# Reading mutations in a minibinder for 6-phosphogluconolactonase

The target is a bacterial 6-phosphogluconolactonase, an enzyme of the pentose phosphate pathway.

Target sequence: MALAGGKTPMPFYRMLSLECLPWERLYFYLTDERFVPLNSPQSNYKNIRENLGAKAKIIYVNTELPLKDACVDYSQKLPQSLDVCLLGVGEDGHTASLFPNSPCFAITPKVCTSVAPDGTQRVSLSYQYLNSSCVVIFALKGEEKRKVYEKLLKGEDIPASKVKGKRKTFIIYST

The starting binder has 76 residues: MEVSLEEFKEEFREAILEMLREQFPSPEQAKEIDILLKASDKIFDPLVKQFAGPNKPGAKLFVIPSEEELALLRRQ

Modelled complex:
């Protein structure tokens, strides 16, 4: 299962940490990562680990490596395809770290790099790899997401509209 | 296609079950499917309840079919 960062899914990860799960059979991945130290408050790995708990096997991006080496390393640890991918959608329509006005430069078929609007470097799952996922779930929360949610439903030209599961795509919008 | 909470859960569970049957096609693997399907329910029921539970009646839930399913629906 691939997991998104940001504040929206963190309560869900906290709830999940309390469940009696077959943790030894479960593997968790990141949809994207900020290219910062793993102990940074901006690290998706740090935030997800803190909420999901110590029992989860989270395959992280090794941001101590040079950027391209980190992408290759992460790509080698990813499965051939994801079972489930949990994604957010930004107000600009981005998902993972795939932005509307900035290319994601492929390093491998599975992993690309981008620069966010705030200038930070990102490691992201590629469109191709996200679209190989069996099930994709978009979770959006808040009135500020209403416009982008409507664009997603209409299939308008935003990055999130380019991502779908091979079997099913689910959209959850909560105000 | 907007769906109810119960329809959302059913569609999700069916998608996971079909995926697991493809990954574990032999009869001897039925226990593995059961373990993982139960795990899936424990993972995704809380997700749906967080966003669309009884305390959040304004939540919107959608299921987007695959292109193959859309083609079948257009023939009806």
């Amino acid at each position: 299962m691939a997991l998104a960062g940001g504040k929206t899914p963190m309560p869900f990860y906290r709830m999940l940490s309390l469940e009696c799960l077959p943790w030894e059979r479960l593997y968790f991945y990141l949809t994207d990562e900020r290219f910062v130290p793993l102990n940074s408050p901006q690290s998706n790995y740090k935030n997800i680990r803190e909420n999901l708990g110590a029992k989860a096997k989270i395959i992280y991006v090794n941001t101590e490596l040079p950027l391209k080496d980190a992408c290759v390393d992460y790509s080698q640890k990813l499965p051939q395809s994801l079972d489930v991918c949990l994604l957010g959608v930004g107000e600009d329509g981005h998902t993972a770290s795939l932005f509307p006005n900035s290319p994601c430069f492929a390093i491998t078929p599975k992993v690309c790099t981008s620069v966010a609007p705030d200038g930070t470097q990102r490691v992201s799952l590629s469109y191709q790899y996200l679209n190989s996922s069996c099930v994709v779930i978009f979770a959006l929360k808040g009135e500020e997401k209403r416009k982008v949610y409507e664009k997603l439903l209409k299939g308008e030209d935003i990055p999130a509209s380019k991502v779908k599961g091979k079997r099913k795509t689910f959209i959850i919008y909560s105000t | 296609m907007e769906v109810s909470l119960e329809e959302f859960k059913e569609e999700f569970r069916e998608a996971i079950l079909e995926m697991l049957r493809e990954q574990f096609p032999s009869p001897e693997q039925a226990k593995e499917i059961d373990i993982l399907l139960k795990a899936s329910d424990k993972i995704f029921d809380p997700l749906v309840k967080q966003f669309a539970g009884p305390n959040k009646p304004g939540a919107k839930l959608f299921v987007i079919p695959s292109e193959e399913e859309l083609a079948l629906l257009r023939r009806q």

The site spans a largely hydrophobic surface of strands and helices, bordered by a lysine- and arginine-rich loop. Two binder helices lie across it, and a binder strand pairs with the target strand running from Thr169 to Tyr173.

All structures and binding changes here come from a computational model that assesses predicted interfaces, and none is measured. Each round compares one binder mutation with the baseline, the best design so far.

## Round 1: S66G

Binder Ser66, in the loop after the strand, rests against target Arg167. Is the S66G variant predicted to lose affinity?

Result: No, it is predicted to gain affinity, and S66G joins the baseline. Gly66 forms a backbone hydrogen bond with Arg167, and binder Glu67 and Glu68 form others with target Lys166. Glycine's flexibility probably lets the backbone pairing extend along this loop.

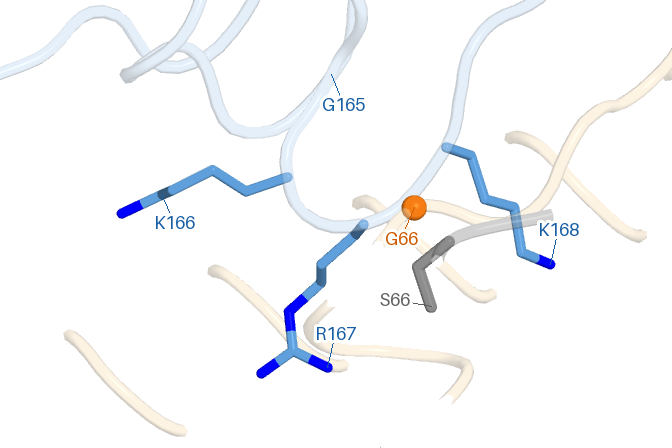
S66G near target Lys166, Arg167 and Lys168, with the old side chain gray, the new one orange and target residues blue. Here and below, any dashes link polar atoms that lie close in one sampled model; some don't hold up in repeat predictions, and the text doesn't count them.

## Round 2: L47T

Binder Leu47, in the second helix, contacts target Phe12, Leu86, Ile137 and Ile172. Where does L47T stand against the baseline in predicted binding?

Result: Far behind it. Of those four partners, Thr47 keeps only Phe12. The shorter, more polar side chain probably leaves a hydrophobic pocket underfilled.

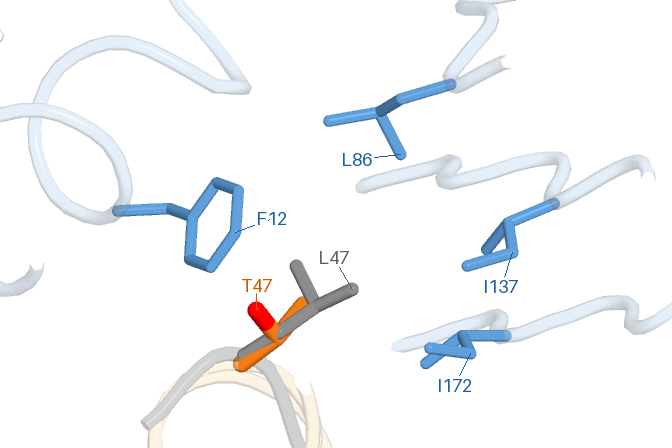
L47T with target Phe12, Leu86, Ile137 and Ile172.

## Round 3: P65Q

Binder Pro65 ends the strand and only grazes target Arg167. Is P65Q a predicted upgrade for binding?

Result: No, it is a sideways move, and Pro65 stays. Gln65 merely brushes target Arg167 and Lys168 while nearby salt bridges rearrange. Neither side chain seems to contribute much.

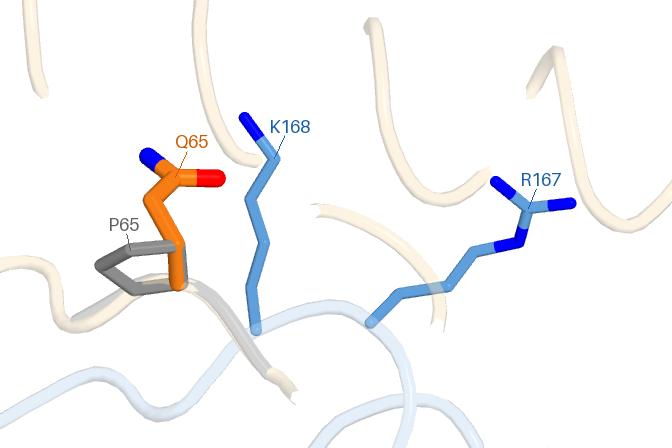
P65Q beside target Arg167 and Lys168.

## Round 4: F51L

Binder Phe51, in the second helix, touches target Thr8, Ala139, Lys141 and Ile172, and its backbone hydrogen-bonds to Ser174. Does F51L raise, lower or preserve predicted binding?

Result: It preserves it, and Phe51 is retained. Leu51 loses the first three contacts but lies against Ile172 and Ser174 and keeps the hydrogen bond. The ring's extra reach appears dispensable.

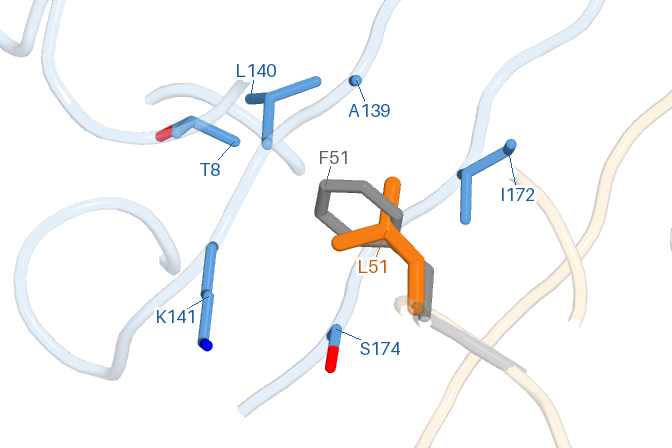
F51L among target Thr8, Ala139, Lys141, Ile172 and Ser174.

## Round 5: Q23R

Binder Gln23, in the first helix, hydrogen-bonds to target Asp83. How would you characterise the predicted outcome of Q23R?

Result: Essentially unchanged binding, so the baseline stands. Arg23 forms a salt bridge with Asp83. Exchanging one polar contact for another may gain little, since charged groups pay to shed their water.

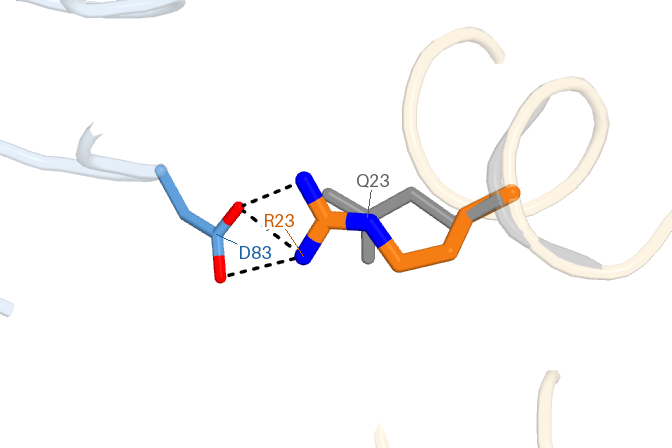
Q23R beside target Asp83.

## Round 6: E68Y

Binder Glu68, in the third helix, lies against target Lys166, forming a salt bridge and a backbone hydrogen bond. Is the E68Y variant expected to lose affinity?

Result: No, predicted affinity is preserved, and the baseline keeps Glu68. Tyr68 gives up the salt bridge and leans on target Arg167, but the backbone bond survives. That bond may matter more than the charge.

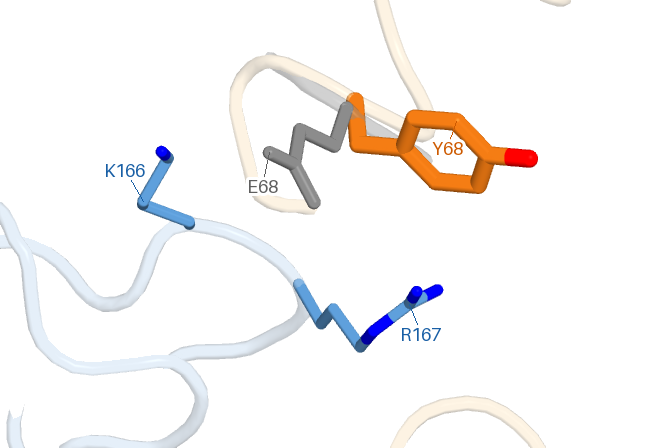
E68Y with target Lys166 and Arg167.

## Round 7: I16L

Binder Ile16, in the first helix, makes only glancing contact with target Val84 and Val135. Where does I16L stand relative to the baseline in modelled binding?

Result: Behind it. Leu16 grazes the same two residues, so its own contacts do not explain the drop. Binder Phe44 loses contact with target Ile137, which suggests that the altered branching may disturb how the binder's helices fit together.

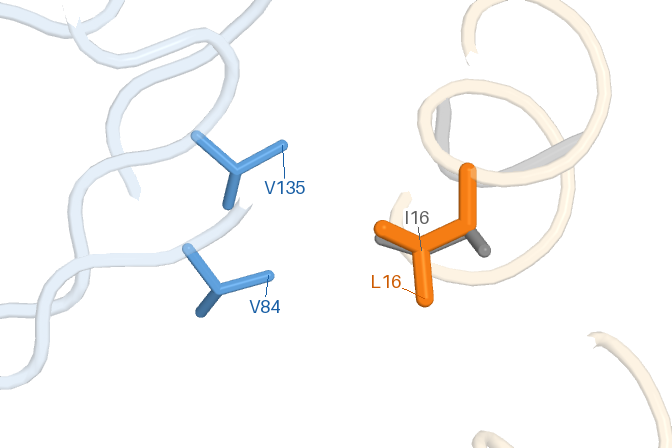
I16L near target Val84 and Val135.

## Round 8: K56L

Binder Lys56, in the loop before the strand, sits near the similarly charged target Lys141. Is K56L an upgrade in predicted binding?

Result: No, it is about even and is not adopted. Leu56 removes the charge but finds no lasting partner on the target. Any repulsion between the lysines is probably weak.

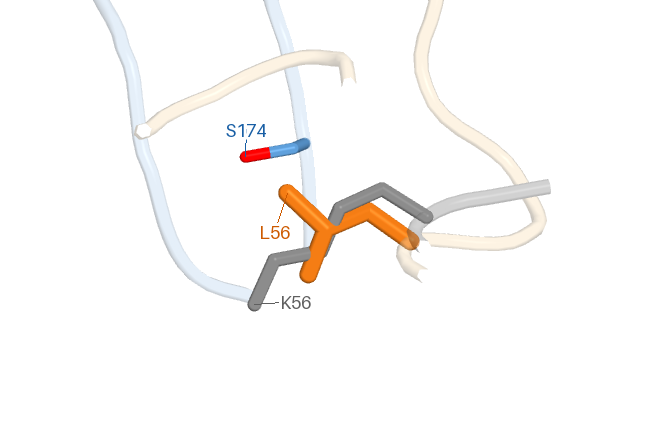
K56L near target Ser174.

## Round 9: F12Y

Binder Phe12, in the first helix, sits against target Val135 and Phe170. Is F12Y expected to raise, lower or preserve binding?

Result: Predicted binding is preserved, and the baseline is unchanged. Tyr12 keeps both contacts and also reaches target Ile137. There seems to be room for the hydroxyl, but no clear reward for it.

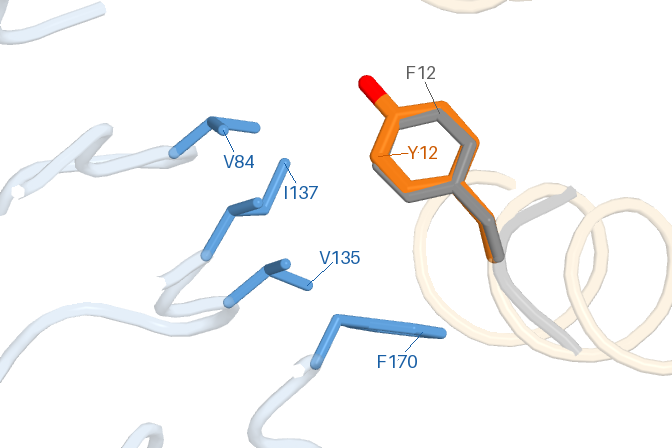
F12Y with target Val84, Val135, Ile137 and Phe170.

## Round 10: F62T

Binder Phe62, in the strand, touches target Tyr149 and Leu153 and pairs through its backbone with Ile171. What is the predicted binding outcome of F62T?

Result: Little change, so Phe62 remains. Thr62 loses Tyr149 but keeps Leu153 and the backbone bond. Threonine suits strands, and the pairing may count for more than the ring.

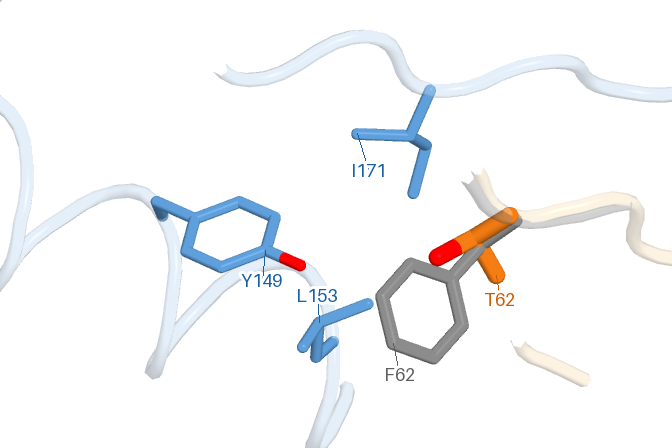
F62T with target Tyr149, Leu153 and Ile171.

## Round 11: F12I

Binder Phe12 still contacts target Val135 and Phe170. Does the F12I variant lose affinity in the model?

Result: No, modelled affinity holds, and the baseline stays. Ile12 keeps only Phe170, the partner shared by all three side chains tried here. Covering that ring appears sufficient, even without an aromatic residue.

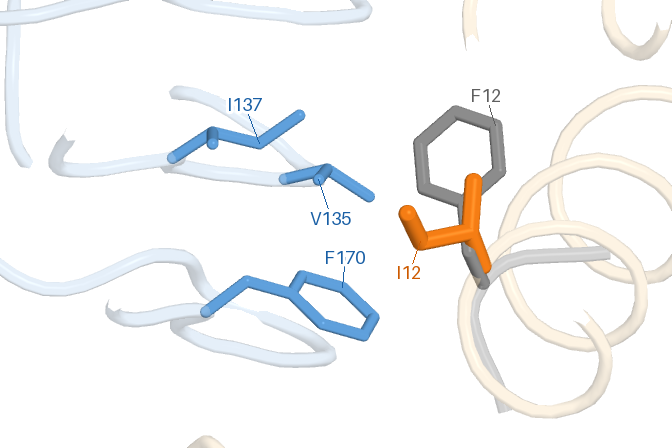
F12I near target Val135, Ile137 and Phe170.

## Round 12: E69Y

Binder Glu69, in the third helix, rests on target Lys168 and forms a salt bridge with it. Where does E69Y stand against the baseline in computed binding?

Result: Level with it, so Glu69 is kept. Tyr69 lies against target Arg167 and Lys168. Contact with those long side chains may offset the lost bridge, or the bridge may add little.

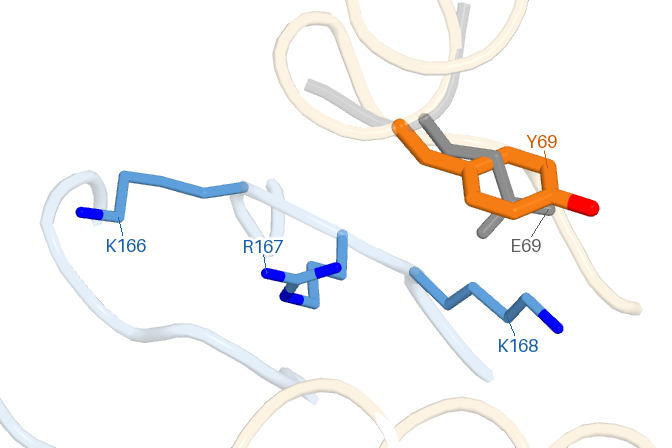
E69Y beside target Lys166, Arg167 and Lys168.

## Round 13: P46V

Binder Pro46, within the second helix, touches target Phe12 and Met15. Is P46V a predicted upgrade over the baseline?

Result: Yes, it is an upgrade, and P46V joins S66G in the baseline. Val46 keeps both contacts and adds target Leu16 and Glu19. Elsewhere, binder Phe8 gains target Ile171 and binder Phe12 gains target Val84. Valine probably covers this patch more fully, and restoring the backbone NH that proline lacks may help the helix settle.

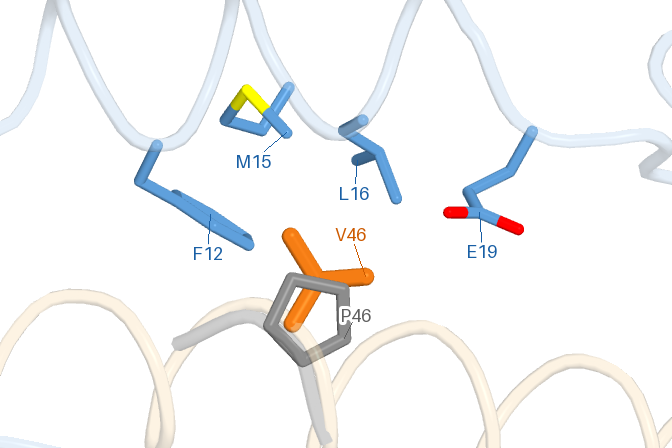
P46V with target Phe12, Met15, Leu16 and Glu19.

## Round 14: F8Y

Binder Phe8, in the first helix, nestles against target Phe170, Ile171 and Ile172. Does F8Y raise, lower or preserve modelled binding?

Result: It lowers it, and Phe8 stays. Tyr8 keeps Phe170 and hydrogen-bonds to the backbone of Ile171, but loses its close fit against both isoleucines. Binder Leu47 also loses target Ile172. The hydroxyl likely disrupts more hydrophobic contact than its bond repays.

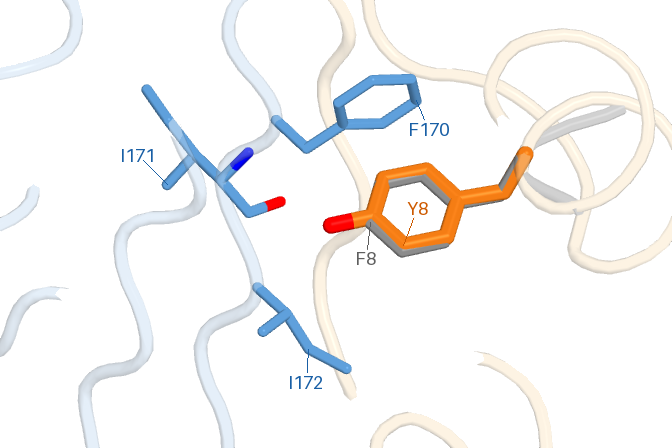
F8Y with target Phe170, Ile171 and Ile172.

## Round 15: E22R

Binder Glu22, in the first helix, forms a salt bridge with target Arg167. How would you describe the predicted outcome of E22R?

Result: Roughly unchanged binding, leaving the baseline in place. Arg22 puts a like charge near Arg167, which also loses its bridge to binder Glu18 but gains one to binder Glu69. This ability to switch partners may cushion the reversal.

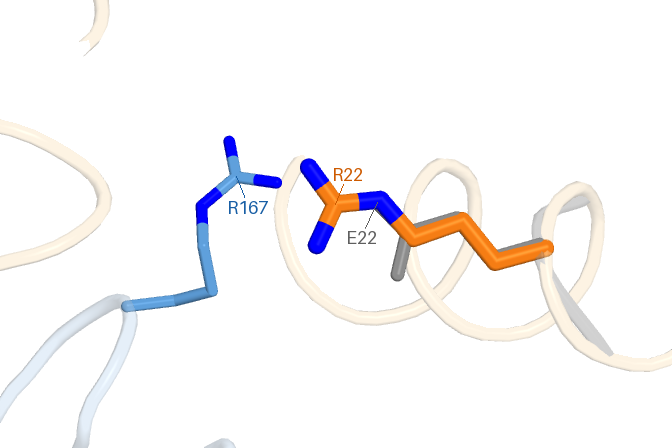
E22R beside target Arg167.

## Round 16: F62M

Binder Phe62 again starts against target Tyr149 and Leu153, with its backbone bonded to Ile171. Is the F62M variant predicted to lose affinity?

Result: No, predicted affinity is maintained, and Phe62 is kept. Met62 trades Tyr149 for contact with Ile171. Like threonine, it retains Leu153 and the backbone bond, again suggesting that the ring is optional.

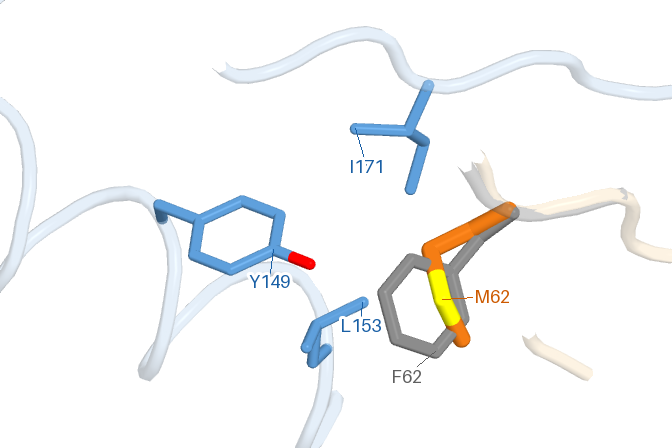
F62M among target Tyr149, Leu153 and Ile171.

## Round 17: L47F

Binder Leu47 occupies the pocket lined by target Phe12, Leu86, Ile137 and Ile172. Where does L47F stand relative to the baseline in predicted binding?

Result: Level with it, so Leu47 remains. Phe47 keeps all four contacts and adds target Ala139. Taken with L47T, this suggests that the pocket needs a large hydrophobic side chain, and that leucine is large enough.

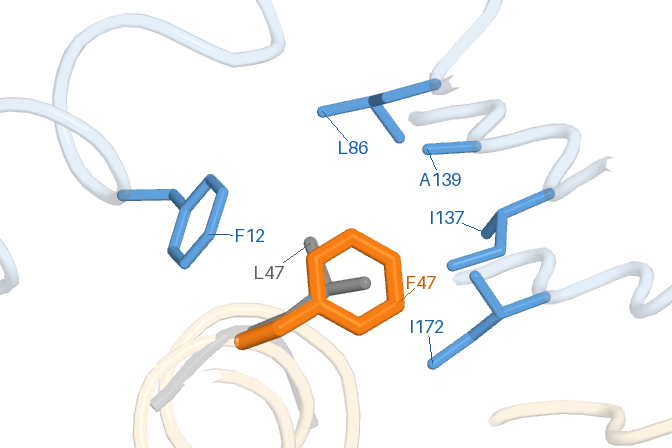
L47F with target Phe12, Leu86, Ile137, Ala139 and Ile172.

## The resulting design

The best design is S66G/P46V. It is predicted to bind far better than the starting binder, and its modelled interface is a confident one.

Final sequence: MEVSLEEFKEEFREAILEMLREQFPSPEQAKEIDILLKASDKIFDVLVKQFAGPNKPGAKLFVIPGEEELALLRRQ

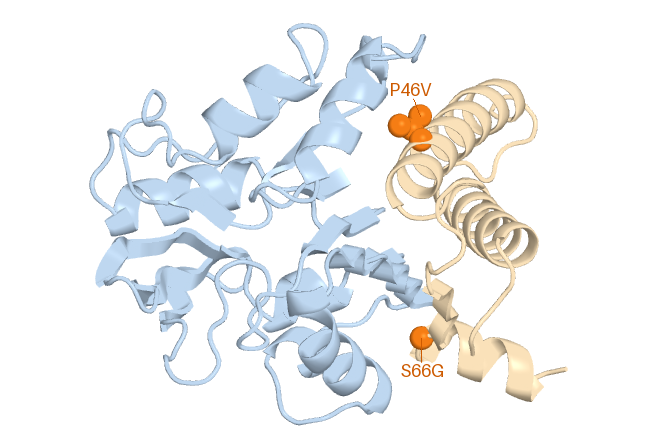
The whole final complex, with the target pale blue, the binder pale orange and the side chains that differ from the start as orange spheres.

## What this target wants from a binder

The predictions favor a well-filled hydrophobic centre. Binder position 47 needs a large nonpolar side chain, such as leucine or phenylalanine, for the pocket around target Leu86, Ile137 and Ile172. Phenylalanine is preferred to tyrosine at position 8, against target Phe170 and Ile172, and valine to proline at position 46, against target Met15 and Leu16.

They also favor extended backbone pairing, with the binder strand running along the target's and glycine at position 66 continuing the bonds into target Arg167 and Lys166.

Binder positions 12, 51 and 62 accept smaller side chains that keep their main contacts. The charge changes tried at positions 22, 23, 56, 68 and 69 make little predicted difference. The changes to avoid are a small polar residue at 47, an added hydroxyl at 8, and leucine in place of Ile16, which seems to matter despite having little direct contact with the target.